# Replacements in a nanobody against molybdenum cofactor guanylyltransferase

Target, molybdenum cofactor guanylyltransferase from Piscirickettsiaceae: MIGVLILAGGEGRRMGGQDKGWCVRNNKAFIEVVLQQIQRQAERVTQTVTIVISANRNLSDYSNLGPPVVSDIRPGYCGPLAGIEAVMNEPSLSHINRWITWPVDSLNIPDHYLLHMLALESEVSFISQHRRAHYAHLSISKELKNSLSSYLDSKRNSIKGWLQSISHSGGEVHEVDISSYMSITNYNHFDTVNEHREMENNLMLR

Starting binder, a nanobody: QVQLVESGGGLVQAEGSLRLSCLVSGDAFNSLFKGWYRQAPGKQREFVARISLFGKTDYADSVRGRFTISKDNSKKTLYLQMGSLQPEDTAVYYCRLSGATDYWGQGTQVTVSS

Predicted starting complex, target first:
């Protein structure tokens, strides 16, 4: 059982505080682009894929899309690792053995991303391209649940720091080089988005 | 360009059934929501049913249990199966695709005679 976790729980500071999932580029919301890409790639894999949205606001809007929505379980914003922790501790999702993470602002993901990430059996893997690491793109074994909670309990929250702690403890951290595919672009700054349009409330409601 | 073409409307007796179709050209079929709206003469357009990209459905109370929305991704077609039709269901029915951008069809007339 495989889970794909969309990381939509960020504060959006570089986007003027907006919920990134509902930001618009080229007449499509970020969540719309990401869900369409995941659906297309999931059709090409043999594993059963469960899609989950990590979000801390606009929860009914996300829920209306269909996939389960899970919010952080620890108080305050503790970065994307808190969303990953929340799904690993969600009882209805305890059958998921591996989580593939997908930032909601990653709109240009290679077509074979899921296939590559599903072929990995390491405890945790992250991707890199042209010697640049993309730490929010992870493949994580469910067996790292306690490692993640302990890391967050120590008041640390960076993904890179968590991966280093696993490696320093002798854990298996695998870098997946995707330089032969295409560049990943994160639309996490106001100046990297050509056009900002928020979804109207009535598009999500009757 | 994006076109939504409704079909399947017509005249039907009360308690009858109709199936509406909406054929979508282009990439717009991947919209977050797909739905049906209707407008009776002299009334405002009202929501009938919608289906999300991942198949979650929602219905107006007046049609719940009688109408079924569905989609066929390979045919890029949205459907509305209408059962137990009543004269109050008489309206022009519109296909809508909604997300960051809205698309509307031209409408198809449904007339339910008593």
């Amino acid at each position: 059982m495989i889970g794909v976790l969309i990381l939509a729980g960020g504060e959006g500071r570089r986007m003027g505080g907006q919920d990134k999932g509902w930001c618009v580029r080229n007449n499509k919301a970020f969540i719309e682009v990401v869900l369409q890409q995941i659906q297309r790639q999931a059709e090409r894999v043999t594993q059963t894929v469960t899609i989950v949205i990590s979000a801390n606001r606009n929860l009914s809007d996300y829920s209306n899309l269909g996939p389960p929505v899970v919010s952080d379980i620890r108080p305050g914003y503790c970065g994307p690792l808190a969303g990953i922790e929340a799904v690993m501790n969600e009882p209805s999702l305890s059958h998921i053995n591996r989580w593939i993470t997908w930032p909601v602002d990653s709109l240009n993901i290679p077509d074979h991303y899921l296939l590559h990430m599903l072929a990995l059996e390491s405890e945790v893997s992250f991707i890199s391209q042209h010697r640049r690491a993309h730490y929010a793109h992870l493949s994580i074994s469910k067996e790292l649940k306690n490692s993640l909670s302990s890391y967050l309990d120590s008041k640390r929250n960076s993904i890179k720091g968590w991966l280093q702690s696993i490696s320093h403890s002798g854990g298996e951290v695998h870098e997946v080089d995707i330089s032969s595919y295409m560049s990943i672009t994160n639309y996490n700054h106001f100046d990297t988005v050509n056009e900002h349009r928020e979804m109207e409330n009535n598009l999500m409601l009757r | 360009q994006v076109q939504l073409v409704e079909s399947g409307g017509g005249l039907v007796q009360a308690e009858g059934s109709l199936r509406l179709s909406c054929l979508v050209s282009g990439d717009a079929f991947n919209s977050l929501f797909k739905g049906w709206y209707r407008q009776a003469p002299g009334k405002q357009r009202e929501f009938v049913a919608r289906i999300s990209l991942f198949g979650k459905t929602d219905y107006a109370d007046s049609v719940r249990g009688r109408f079924t929305i569905s989609k066929d991704n390979s045919k890029k077609t949205l459907y509305l199966q209408m059962g137990s039709l009543q004269p109050e269901d008489t309206a022009v029915y519109y296909c809508r695709l909604s997300g960051a951008t809205d698309y509307w069809g031209q409408g198809t007339q449904v007339t339910v005679s008593s």

The site included the target's helical residues Glu32, Leu35, Gln36 and Ser63 to Leu65, contacted by the binder's CDR1 and CDR2 loops. CDR3 lay against a target loop carrying Val24, Asn27 and Lys28. Numbering is sequential along each chain and follows no antibody scheme. All structures and outcomes were computed, and none was tested experimentally.

## 1. Positions 32, 53 and 101

In silico, p.Leu32Phe/p.Leu53Phe/p.Thr101Ser lowered affinity relative to the starting design. Binder Leu32 had rested against target Glu32 and Leu65, while the other replaced residues made only glancing contacts. The variant could not be placed reliably, and no single replacement could be blamed.

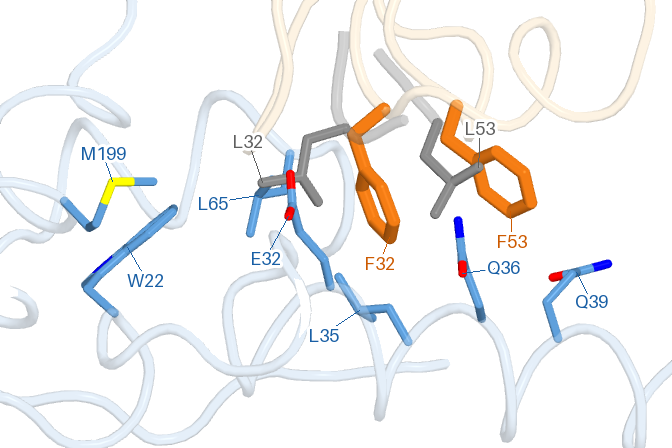
Binder p.Leu32Phe/p.Leu53Phe, with old side chains gray and new ones orange, near target Glu32, Leu35, Gln36 and Leu65 in blue. These views use one predicted model apiece and draw its polar contacts as dashes; the text goes by what most predictions agree on, which may be fewer bonds.

## 2. Position 54

What p.Phe54Gln did, basically, was reduce predicted binding. Binder Phe54 had covered a hydrophobic patch of target Leu35, Ile51 and Pro67. No dependable pose emerged with glutamine, whose polar amide probably suited that surface poorly.

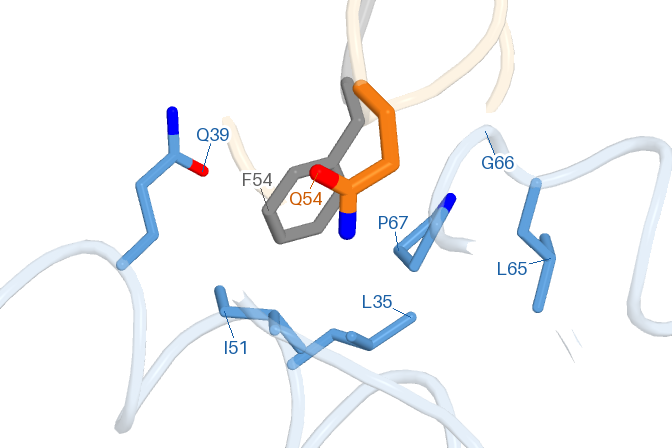
Binder p.Phe54Gln, overlaid on the earlier pose, near target Leu35, Ile51 and Pro67.

## 3. Positions 31 and 58

Applied to this binder, p.Ser31Leu/p.Asp58Tyr was predicted to be detrimental to binding. Binder Ser31 had grazed target Glu32 and Gln36, and binder Asp58 had formed a salt bridge with target Arg206. Tyrosine cannot supply that charge, but the uncertain pose and paired replacements left the cause open.

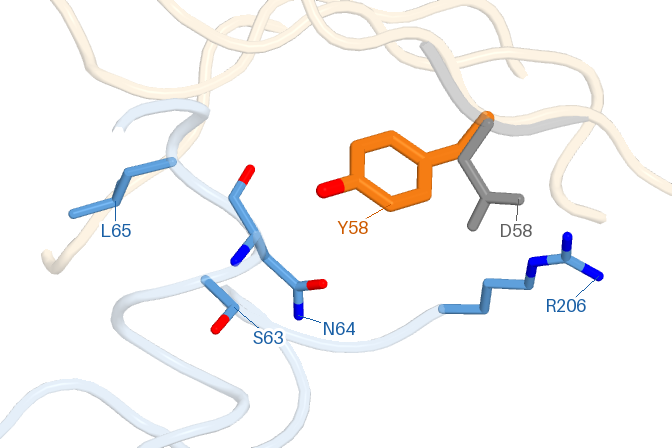
Binder p.Asp58Tyr, overlaid on the earlier pose, near target Asn64 and Arg206.

## 4. Positions 32 and 100

With p.Leu32Ala/p.Ala100Arg, modelled binding went down. The variant shortened the binder leucine lying against target Glu32 and Leu65. It also put a long, charged side chain where binder Ala100 had nestled among target Val24, Asn27, Lys28 and Met199. Lost packing or crowding was plausible, though no reliable structure showed either.

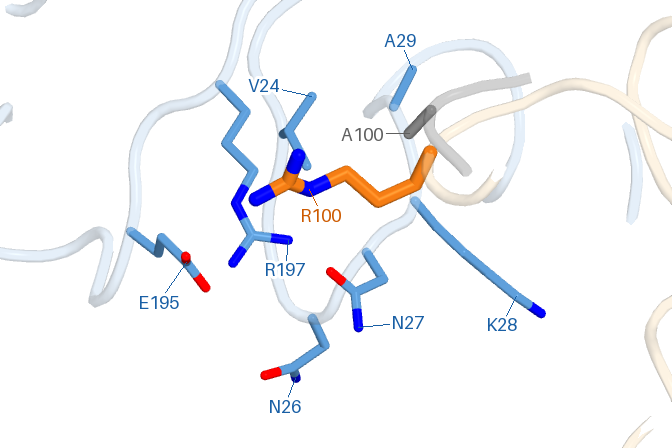
Binder p.Ala100Arg, overlaid on the earlier pose, near target Val24, Asn27 and Lys28.

## 5. Positions 53 and 100

If p.Leu53Phe/p.Ala100Ser were made, the prediction ran, binding would probably be compromised. Binder Leu53 had only brushed target Leu35, Gln36 and Gln39, whereas binder Ala100 sat closely against the target loop. Without a credible pose, the effects of added bulk and added polarity remained unclear.

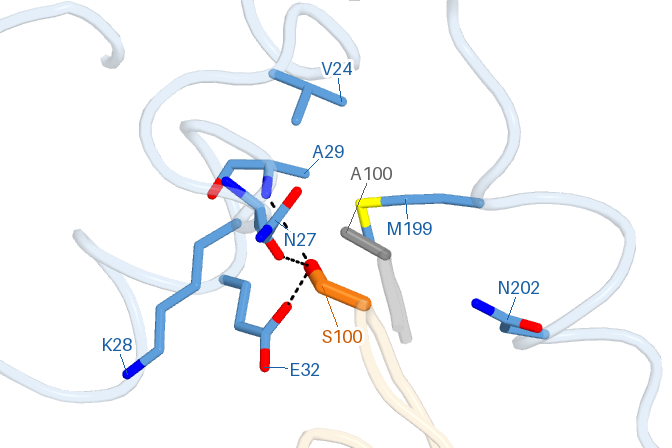
Binder p.Ala100Ser near target Val24, Asn27, Lys28 and Met199.

## 6. Position 100

Following p.Ala100Ile, computed affinity decreased against the running best, still the starting design. The variant's placement was uncertain, but the space alanine occupied beside target Val24 and Asn27 may have been too tight for a branched side chain.

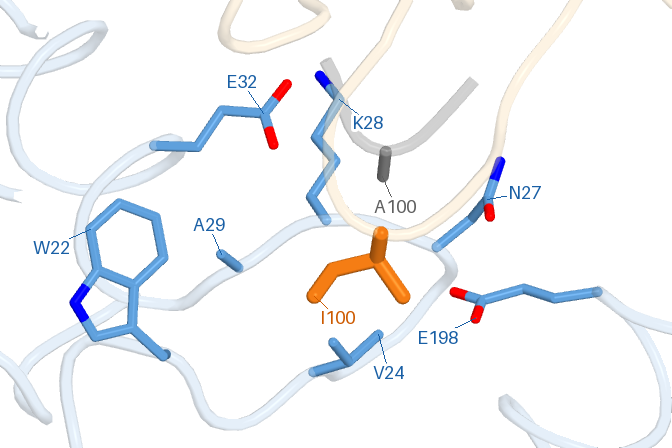
Binder p.Ala100Ile near target Trp22, Val24, Asn27 and Lys28.

## 7. Position 99

In silico, p.Gly99Ser raised affinity for the target. The CDR3 glycine had lightly touched target Glu32, Met199 and Leu203, and serine made similarly faint contact with target Asn27, Glu32, Met199 and Asn202. These contacts did not explain the gain, although replacing glycine may have steadied the loop. The variant became the running best.

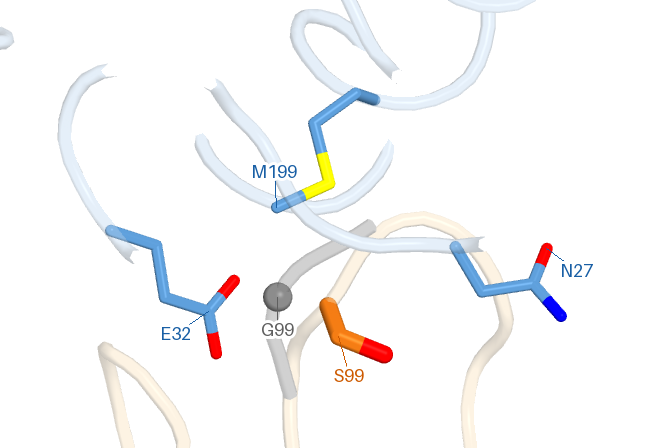
Binder p.Gly99Ser near target Asn27, Glu32 and Met199.

## 8. Positions 31, 54 and 98

What p.Ser31Val/p.Phe54Leu/p.Ser98Arg did was boost predicted binding. Binder Val31 stayed as peripheral as serine had been. Binder Leu54 kept hydrophobic contact with target Leu35 and Pro67, exchanging Ile51 for Gln39. Where binder Ser98 had grazed target Leu203, arginine reached far enough to hydrogen-bond to the backbone of target Asn202 and Leu205.

Elsewhere, binder Asn30 and Phe33 lost packing against target Gln36 and Leu203, respectively. The new hydrogen bonds may have helped, but no replacement was isolated. All three were carried forward.

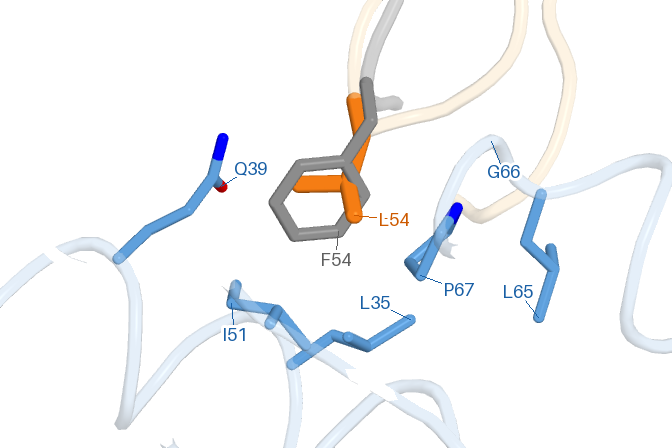
Binder p.Phe54Leu near target Leu35, Gln39, Ile51 and Pro67.

## 9. Position 53

Applied to the running best, p.Leu53Phe was predicted to be detrimental to binding. Binder Leu53 by now lay against target Leu35 and Gln36. Phenylalanine kept both partners and added target Gln39, so lost contacts could not account for the result. The rigid ring may have fitted the helix less comfortably.

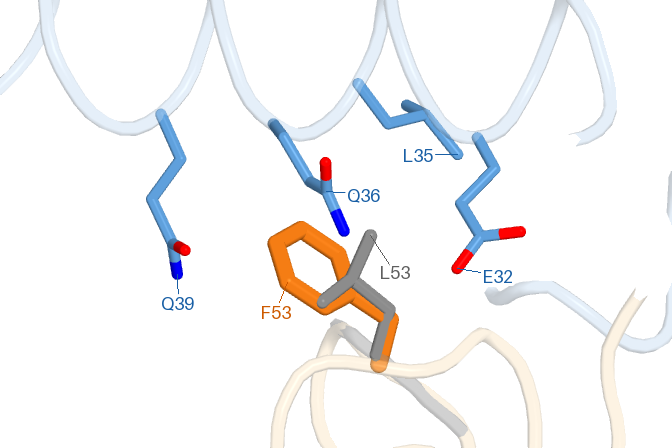
Binder p.Leu53Phe near target Leu35, Gln36 and Gln39.

## 10. Position 100

What happened with p.Ala100Ser was that modelled binding went down. Serine retained alanine's contacts with target Val24 and Asn27, added Met199, and hydrogen-bonded to the target's Asn27 backbone. Stripping water from the hydroxyl perhaps cost more than that bond returned.

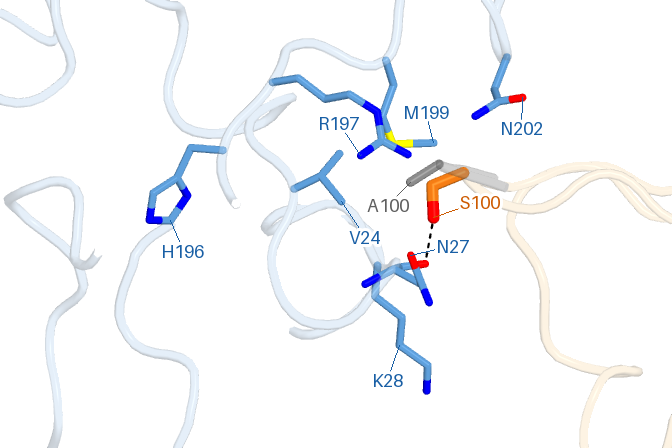
Binder p.Ala100Ser near target Val24, Asn27 and Met199.

## 11. Position 100

If p.Ala100Leu were made, binding would be expected to suffer severely. Alanine had fitted against target Val24 and Asn27, whereas leucine yielded no trustworthy pose. Together with the isoleucine variant, this suggested a size limit that hydrophobicity could not offset.

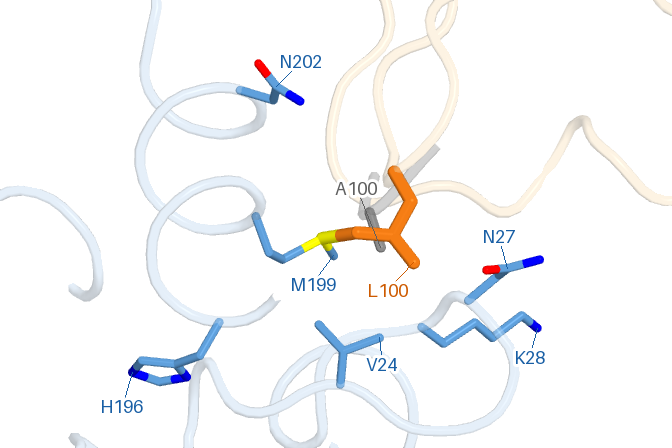
Binder p.Ala100Leu near target Val24, Asn27 and Lys28.

## 12. Positions 52, 53 and 99

Following p.Ser52Glu/p.Leu53His/p.Ser99Asn, computed affinity decreased sharply against the running best. Binder Ser52 had hydrogen-bonded to the target's Leu65 backbone, and binder Ser99 by now bonded to target Glu32. Binder Leu53 had leaned on target Leu35 and Gln36. Enlarging the serines or making the leucine polar could have disrupted these contacts, but the new arrangement was unresolved.

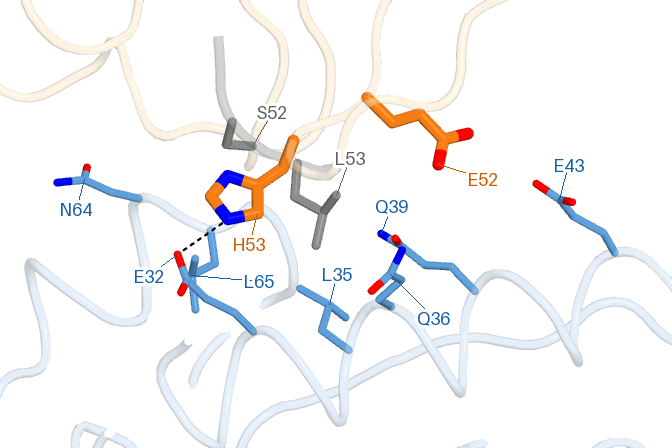
Binder p.Ser52Glu/p.Leu53His near target Leu35, Gln36, Asn64 and Leu65.

## 13. Positions 101 and 102

In silico, p.Thr101His/p.Asp102Ala raised affinity for the target. Binder Thr101 had scarcely reached target Asn27, whereas histidine packed against it and formed a hydrogen bond. Binder Ser99 and Ala100 also gained bonds to that residue's backbone. Binder position 102 made no lasting contact before or after.

The salt bridge from binder Asp58 to target Arg206 disappeared, as did the bond from binder Arg98 to the target's Asn202 backbone. The network around target Asn27 plausibly outweighed these losses, though removing the aspartate could have helped indirectly. Both replacements were carried forward.

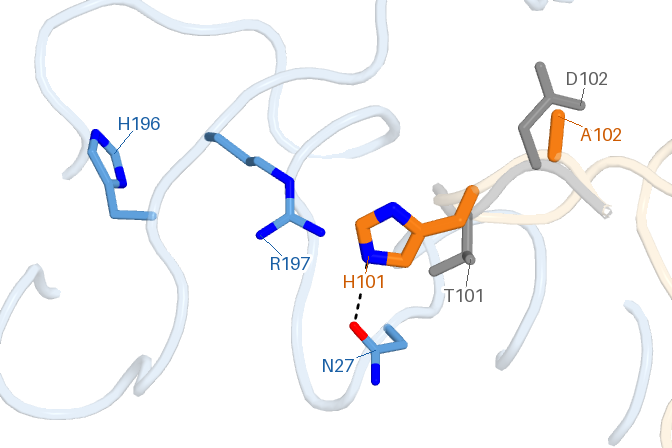
Binder p.Thr101His/p.Asp102Ala near target Asn27, His196 and Arg197.

## 14. Positions 98 and 99

What p.Arg98Ser/p.Ser99Gly did was greatly reduce predicted binding. Binder position 98 touched the target only lightly either way, but glycine gave up binder Ser99's hydrogen bonds to target Glu32 and the Asn27 backbone. Binder Ala100 also lost its backbone bond, and binder Leu53 its packing against target Leu35.

New contacts from binder Leu32 to target Trp22 and Leu65, and from binder Tyr37 to target Leu205, did not compensate. In light of variant 7, losing Ser99 probably contributed.

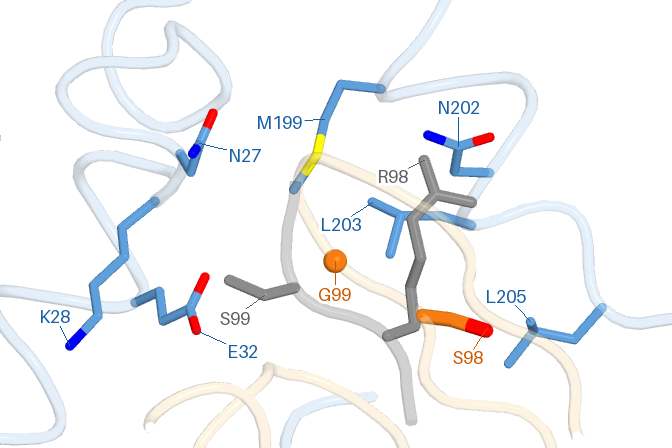
Binder p.Arg98Ser/p.Ser99Gly near target Asn27, Glu32, Met199 and Asn202.

## 15. Position 50

Applied to this binder, p.Arg50Ile was predicted to be highly detrimental to binding. The CDR2 arginine had merely skimmed target Asn64, and isoleucine made no persistent contact. So small a change in contacts did not explain so large an effect.

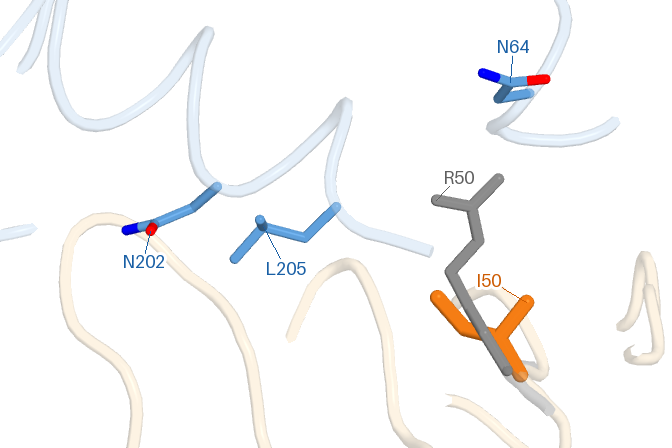
Binder p.Arg50Ile near target Asn64, Asn202 and Leu205.

## 16. Positions 33, 52 and 98

With p.Phe33Ser/p.Ser52Gly/p.Arg98Ile, modelled binding went down steeply. Binder Phe33 had covered target Asn64 and Leu65, binder Ser52 had bonded to the latter's backbone, and binder Arg98 had been marginal. Removing the ring and hydroxyl may have undermined that patch, but no convincing pose was available to check.

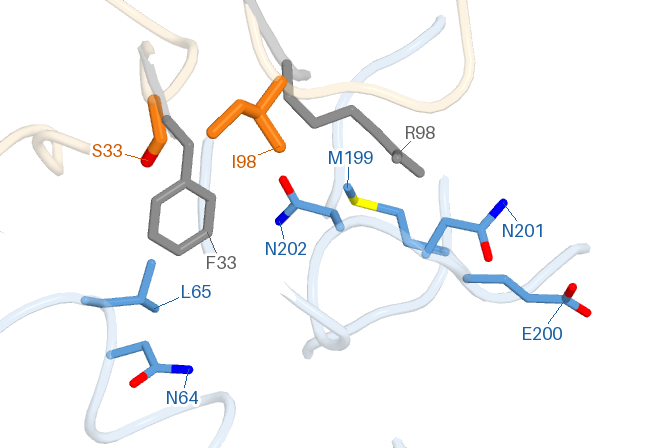
Binder p.Phe33Ser/p.Arg98Ile, overlaid on the earlier pose, near target Asn64, Leu65, Met199 and Glu200.

## 17. Positions 32 and 100

If p.Leu32Tyr/p.Ala100Met were made, binding would, by prediction, be badly compromised. Binder Leu32 had rested on target Glu32, and binder Ala100 had sat backbone to backbone with target Asn27. The variant could not be positioned with confidence. Crowding by methionine would fit the other results at position 100, though tyrosine may have contributed.

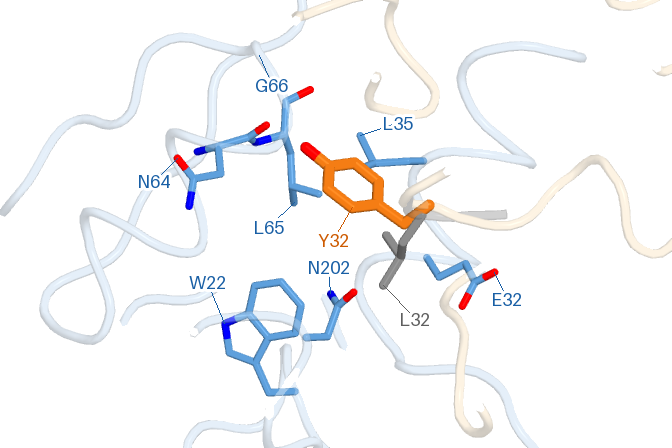
Binder p.Leu32Tyr, overlaid on the earlier pose, near target Trp22, Glu32 and Leu65.

## 18. Positions 30 and 32

Following p.Asn30Ile/p.Leu32Ile, computed affinity decreased greatly against the running best. Binder Asn30 had bonded to target Gln36 through its backbone, while binder Leu32 met target Glu32. Isoleucine branches close to the backbone and might have distorted CDR1, but no reliable pose supported this.

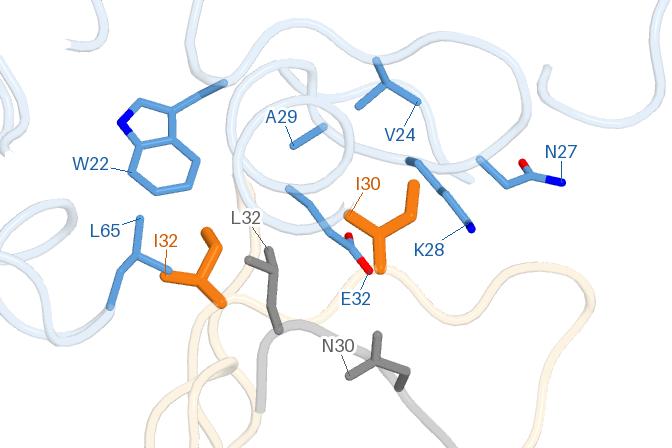
Binder p.Asn30Ile/p.Leu32Ile near target Trp22, Glu32 and Leu65.

## The overall best design

Variant 13 remained the best and was predicted to bind far better than the start, with a moderately confident interface. It carried p.Ser31Val/p.Phe54Leu/p.Ser98Arg/p.Gly99Ser/p.Thr101His/p.Asp102Ala.

Final sequence: QVQLVESGGGLVQAEGSLRLSCLVSGDAFNVLFKGWYRQAPGKQREFVARISLLGKTDYADSVRGRFTISKDNSKKTLYLQMGSLQPEDTAVYYCRLRSAHAYWGQGTQVTVSS

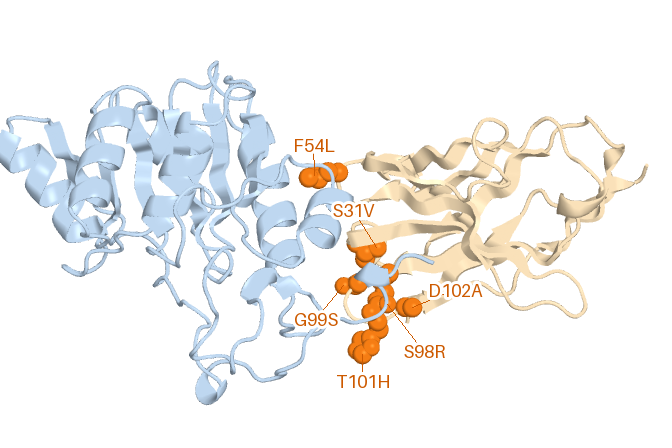
The whole final complex, with the target pale blue, the binder pale orange and side chains that differ from the start as orange spheres.

## What this target wants from a binder

The predictions favored a CDR3 that hydrogen-bonded closely to target Asn27 and Glu32, with serine at binder position 99, alanine at 100 and histidine at 101, the last tested only alongside Ala102. Around the target helices, they favored hydrophobic binder residues (Leu32, Phe33, Leu53 and Leu54), with binder Ser52 and Lys56 bonding to the target backbone and the binder's Asn30 backbone bonding to target Gln36. Several of these preferences rested only on contacts or combined replacements.

The predictions argued against anything larger or more polar than alanine at binder position 100, phenylalanine at 53, glutamine at 54 and isoleucine in place of Arg50. Extra contacts alone did not ensure better predicted binding, and the salt bridge to target Arg206 appeared dispensable.